The target is ribosome maturation factor RimP from Cytophagales.

Target sequence: MESQAPGLRAKIEELLQPLLEGDTYFVADLQVSDSRLKTKITVLLDSNTGILIEECARISRQLASRLEELNVIENAYTLEVSSPGVDFPLTLSRQYPRHVGRTLQISLRDGSTLTGRLEAVQDDGLLILEERTKSSGSPGKTTPGKPMPAPKKVLATEPTSVPFEGIAQSRVLVSFH

Starting minibinder sequence: SLEDLARAAIEELMRDPNAEAVRVIAHRAPDGSRFPEAVRARRGDERFYALLDRDGEIVRVLDEAEFEALR

Structure prediction before any mutation:
Amino acid sequence: MESQAPGLRAKIEELLQPLLEGDTYFVADLQVSDSRLKTKITVLLDSNTGILIEECARISRQLASRLEELNVIENAYTLEVSSPGVDFPLTLSRQYPRHVGRTLQISLRDGSTLTGRLEAVQDDGLLILEERTKSSGSPGKTTPGKPMPAPKKVLATEPTSVPFEGIAQSRVLVSFH
Amino acid sequence: SLEDLARAAIEELMRDPNAEAVRVIAHRAPDGSRFPEAVRARRGDERFYALLDRDGEIVRVLDEAEFEALR
Repeated sequence: MESQAPGLRAKIEELLQPLLEGDTYFVADLQVSDSRLKTKITVLLDSNTGILIEECARISRQLASRLEELNVIENAYTLEVSSPGVDFPLTLSRQYPRHVGRTLQISLRDGSTLTGRLEAVQDDGLLILEERTKSSGSPGKTTPGKPMPAPKKVLATEPTSVPFEGIAQSRVLVSFH
Repeated sequence: SLEDLARAAIEELMRDPNAEAVRVIAHRAPDGSRFPEAVRARRGDERFYALLDRDGEIVRVLDEAEFEALR
């Protein structure tokens, strides 16, 4: 009678699996809200090379067709299938490889933030060339009445290993040319 | 026309890996009827909305209010 969201979630995952075309696509997030009056299914899809809107729409049509064929959901429902853009937060390890070479802003679970270029994705974390601000000229002193020099940003010469377990979320910083 | 320009923009965004397709909506109403899929295509501040047919072709361009009414 009332919501069977955990069972429905498992069924949605089962129906999605063949539509992911082996390992071509993957589910970055799946939310199911099921009530007596309305069911809402929200799927976030990605791929190792990024997913196009038309691919997302195709998978959405295929999933909707399977839901109707099998009469999986009795109530009114909404199915929302989304893809991330380049500025969408990354929350799964599989999302990182296509962004090697890009600058990430990484929010750590301890509340701190790290910014740097993604050099590699390892099984347990990321290798980041950290950005840091470098004073030009003499450290620590200012001369009264003179403007302060603008800070410079440089990349570290050695990578920092950032374990996935320490990452709350990350996002790609868009660079302008 | 303005609709033709919007349609062309949506078609371009649908093949852009940097675009964000935040929502592709399919649903069944309480009376059992189904609606065509609706899509929101976004890239930065550009936002476009459309209804799609079964082949993924744009049937009609929507405004934001029409799209949000489907959610």

All structures here are modelled, and every effect on binding is a prediction rather than a measurement.

The first variant changes the binder by D16H, V24F and R34Y. V24, on the first strand, lies against target A57 and pairs with the V81 backbone. In the loops, D16 grazes target L52 and R34 rests on target E68. The variant is predicted to perform on par with the starting design, which remains the running best. F24 gives up the backbone pairing and meets target T78 instead. New contacts from binder R15 and H27, to target E54 and E68, may offset the loss.

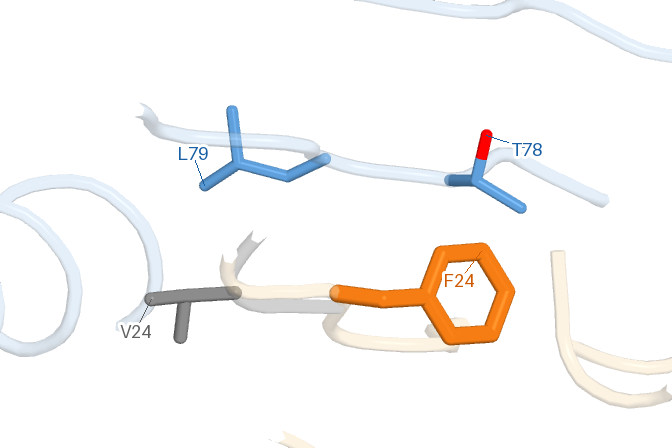
V24F near target T78 and L79, with the old binder laid onto the new pose, the old side chain gray, the new one orange and target residues blue. In every panel, a dashed line is a polar contact in that particular model; the description keeps to bonds found in a majority of the models.

The next changes are A26N and E37Q. On the first strand, A26 offers only backbone pairing with target L79. On the second, E37 hydrogen-bonds to target S60 and forms a salt bridge with R61. Built from the running best, this variant is the stronger predicted binder, and both changes are kept. N26 preserves the pairing, hydrogen-bonds to target S60 and touches A64, while Q37 bonds to target R61 and the A57 backbone. Neutral amides, which both donate and accept hydrogen bonds, appear to suit this helix face, although their separate contributions are unknown.

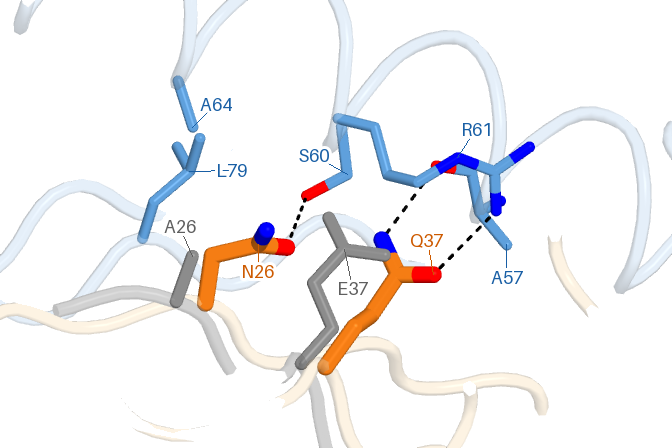
A26N and E37Q with target A57, S60, R61, A64 and L79.

P17M, N26H and G56A replace that asparagine and two loop residues: P17, which lies on target L52, and G56, which skims target R61. Together they seem to hurt predicted binding and are dropped. H26 retains the bonds to target S60 and L79 and reaches R61, but binder Q37 no longer rests against that arginine. The ring may crowd its neighbor.

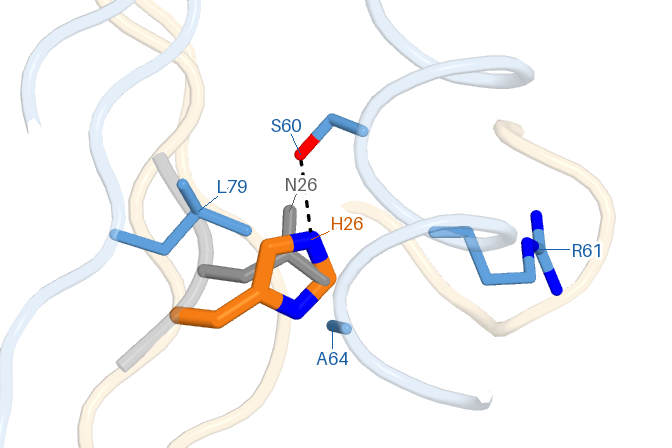
N26H with target S60, R61, A64 and L79.

Another variant combines P17V, V24Q and D45Y. P17 contacts target L52, V24 covers target C56 and A57, and loop residue D45 brushes target F176. Against the target, it is predicted to perform worse than the running best. V17 moves to target G50, and Y45 finds no lasting partner. Q24 keeps the valine's contacts, so one possible cost is placing a polar amide on a largely nonpolar patch.

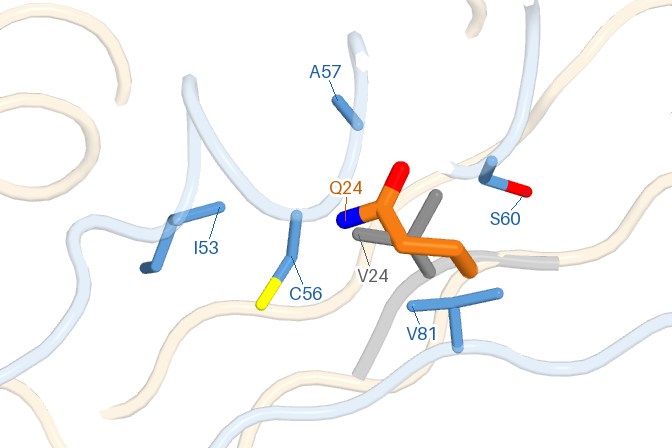
V24Q with target I53, C56, A57, S60 and V81.

M14Y, D16W and N26F introduce aromatic rings. Helical M14 lies across target I53 and E54, D16 is at the edge of target L52, and N26 bonds to target S60 and L79. This variant is by far the weaker binder in the predictions. Y14 and W16 behave much like their predecessors, but F26 loses both bonds and settles on target Y77. A bulky ring with no hydrogen-bonding group at position 26 is the likeliest cause, though it is not tested alone.

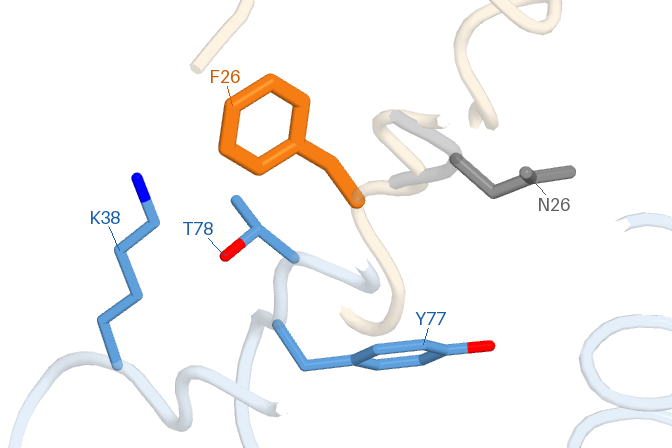
N26F near target K38, Y77 and T78, with the old binder laid onto the new pose.

R15V, P30N and D45Y alter the rim, where helical R15 grazes target L52, loop residue P30 rests on target A76 and D45 skims target F176. The set seems neutral for predicted binding and is not kept. N30 bonds to the target's A76 backbone, and Y45 now lies against target V174 and F176. Such peripheral contacts may only repay the cost of displacing water and ordering side chains.

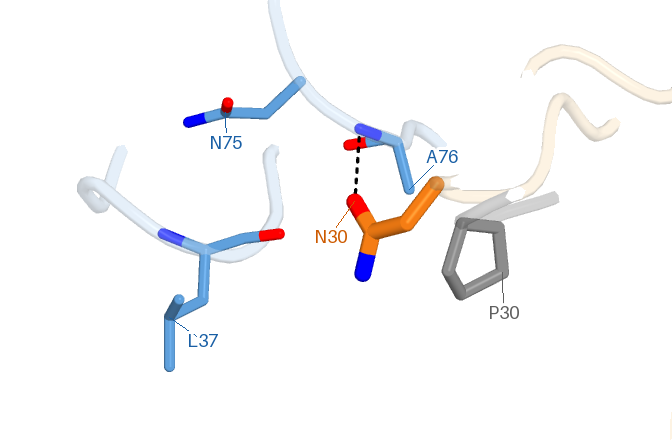
P30N with target L37, N75 and A76.

N18P and G44N both fall in loops. N18 hydrogen-bonds to target R102, and G44 lightly touches target F176. The variant is expected to perform on par with the running best, which stands. P18 turns to target G50 and L52, while binder P17 lets go of L52, suggesting a roughly even exchange of contacts.

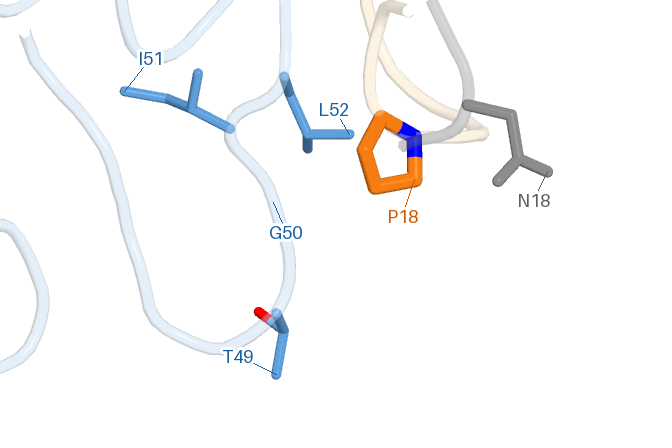
N18P near target T49, G50, I51 and L52, with the old binder laid onto the new pose.

N26R and R28Y change the first strand. N26 bonds to target S60 and L79, while R28 forms a salt bridge with target E68 and hydrogen-bonds to the backbone at I73, N75 and Y77. Derived from the running best, the variant is the weaker predicted binder. R26 only grazes target Y77, and Y28 makes no stable contact. This end of the strand seems to come loose, plausibly because tyrosine cannot reproduce arginine's charge and spread of donors, and arginine fits poorly at 26.

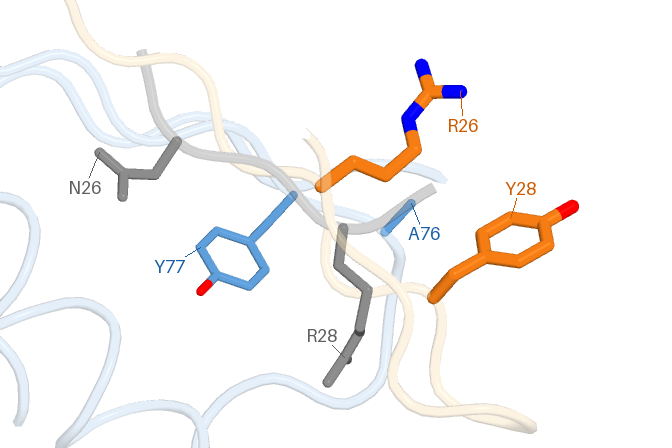
N26R and R28Y near target A76 and Y77, with the old binder laid onto the new pose.

A21G and R23T lie where a loop enters the first strand. A21 brushes target D87, and R23 forms a salt bridge with target E80 and leans on F88. The pair seems to help predicted binding and joins the running best. G21 pairs with the target's S83 backbone. T23 takes over the site on target C56, A57 and V81, as binder V24 moves to target E80. The strand apparently slips by one residue, perhaps helped by glycine's flexibility and threonine's preference for strands.

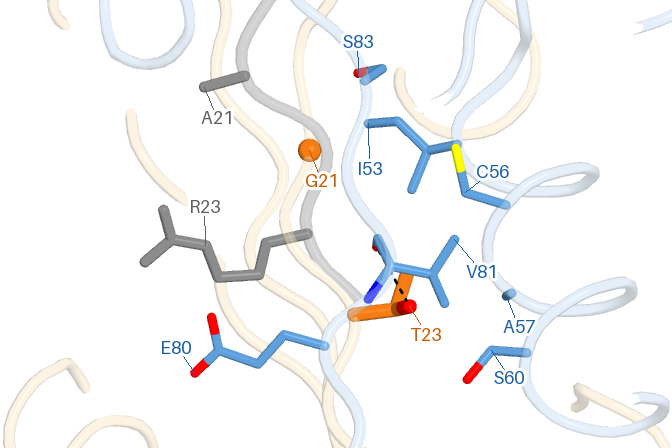
A21G and R23T with target I53, C56, A57, S60, E80, V81 and S83.

I25M and D45E follow. I25 now sits against target S60, R61 and A64 and pairs with L79, while D45 still skims target F176. Predicted performance is on par with the running best, and neither change is kept. M25 holds the same contacts except target S60, and E45 has no regular partner. Either aliphatic side chain seems adequate at 25 while the backbone stays paired.

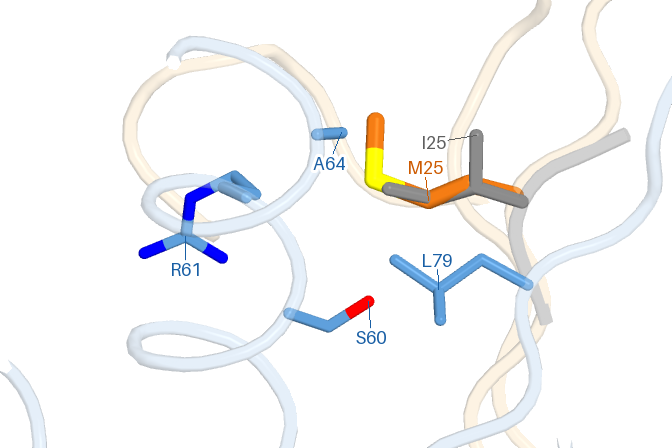
I25M with target S60, R61, A64 and L79.

E20D and R71Q change charged loop residues. E20 touches target G85 and bonds to the V86 backbone, close to the like charge of D87. R71 forms a salt bridge with target E80. In the predictions this variant is neither stronger nor weaker, so the running best stays. D20 keeps only target G85, and Q71 hydrogen-bonds to target E80. The terminal salt bridge may be worth little, or reduced repulsion may balance the losses.

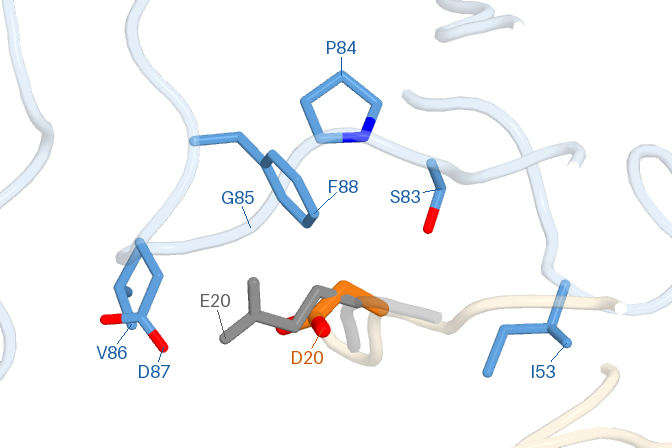
E20D with target I53 and the stretch from S83 to F88.

P17A, V22I and V24A redistribute nonpolar bulk across the loop and first strand. P17 rests on target L52, V22 on target F88 and V24 on target E80. These changes seem to help predicted binding and are carried forward. The pose shifts: I22 nestles among target L52, I53 and C56 and pairs with S83, while A24 reclaims the site on target C56, A57 and V81. A17 only grazes target L52, but binder L13 and A19 reach target I53, and binder E20 gains a salt bridge with target R102. Better burial around I53 is a plausible reason, though no single change can be credited.

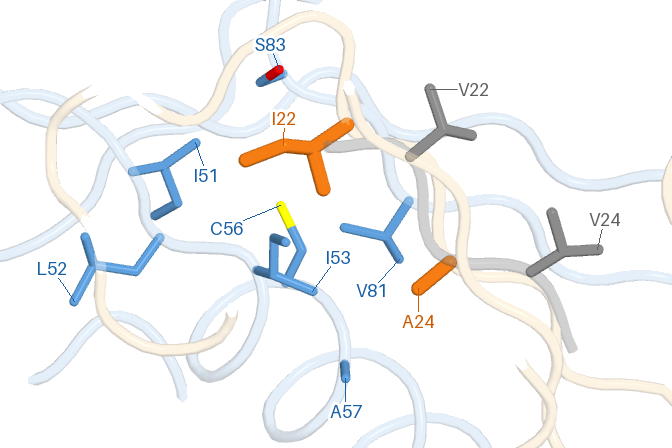
V22I and V24A near target L52, I53, C56, A57, V81 and S83, with the old binder laid onto the new pose.

A19M and E20R alter the same loop, where A19 touches target I53 and E20 lies on target V86 and bridges to R102. The variant is predicted to perform worse than the running best. M19 still meets target I53, but binder L13 loses it. R20 puts a positive charge beside target R102, and turning attraction into repulsion probably contributes to the decline.

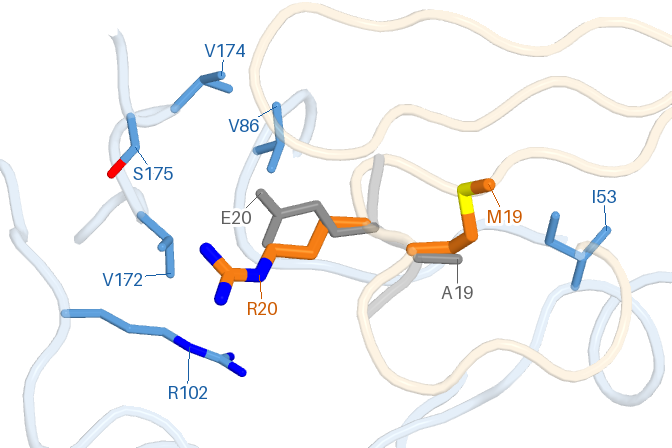
A19M and E20R with target I53, V86, R102, V172, V174 and S175.

R15K and R42Y replace arginines: helical R15 lies against target E54, and second-strand R42 against target V174. Compared with the running best, this is the weaker binder by prediction. K15 leaves target E54, and Y42 moves to target V86 and hydrogen-bonds to D87. That bond may not make up for the losses, which include binder I22's close fit against target S83.

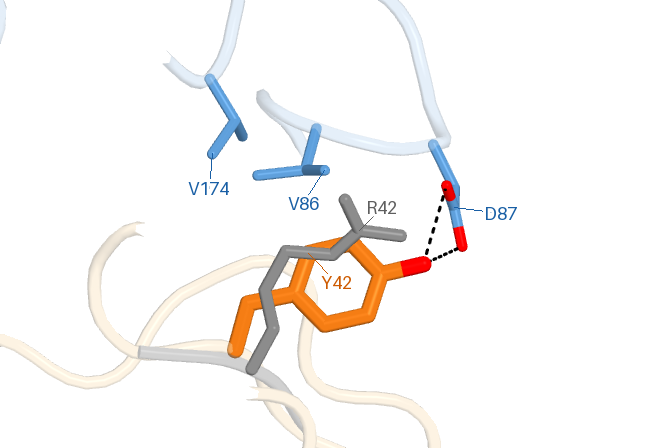
R42Y with target V86, D87 and V174.

R42H and G56E change the arginine on target V174 and the loop glycine that skims target R61. They seem to hurt predicted binding and are not kept. H42 makes only faint contacts. E56 meets target A57 and R58 and forms a salt bridge with R61, but binder N26 no longer sits snugly against target S60 and R61. The new ion pair may come at the expense of an existing fit, or losing R42 may be the common cost in both variants that replace it.

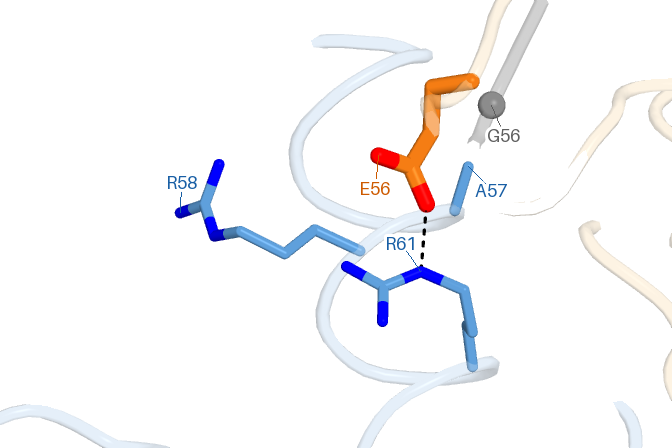
G56E with target A57, R58 and R61.

The best design overall carries P17A, A21G, V22I, R23T, V24A, A26N and E37Q. It is predicted to bind far better than the start, with a confidently modelled interface.

Final sequence: SLEDLARAAIEELMRDANAEGITAINHRAPDGSRFPQAVRARRGDERFYALLDRDGEIVRVLDEAEFEALR

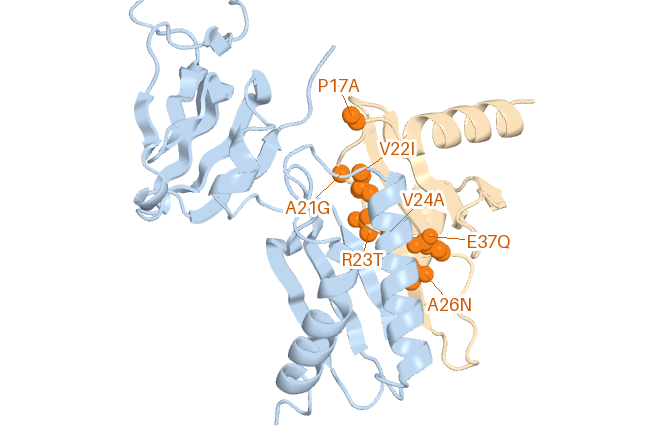
The whole final complex, with the target pale blue, the binder pale orange and side chains that differ from the start as orange spheres.

The predictions favor a binder that pairs its backbone with the target's exposed strand edge, with binder positions 22, 24, 26 and 28 facing target S83, V81, L79 and Y77. Along this row they favor a branched hydrophobic residue at 22, a small nonpolar one at 24, a compact amide at 26 to reach target S60, and arginine at 28 for target E68 and the nearby loop backbone. Glycine at 21 and threonine at 23 help as a pair. Around the strand, binder L13, M14, A19 and I22 give target I53 a nonpolar cover, Q37 offers an amide to target A57 and R61, and E20 supplies a negative charge for target R102.

The predictions disfavor variants with bulky residues at binder position 26, glutamine at 24, a positive charge at 20, or replacements for R28 or R42, although each of these comes with other changes. Extra hydrogen bonds and salt bridges at the rim bring no predicted gain in themselves; the favored designs fit closely along the paired strand and against the target helix beside it.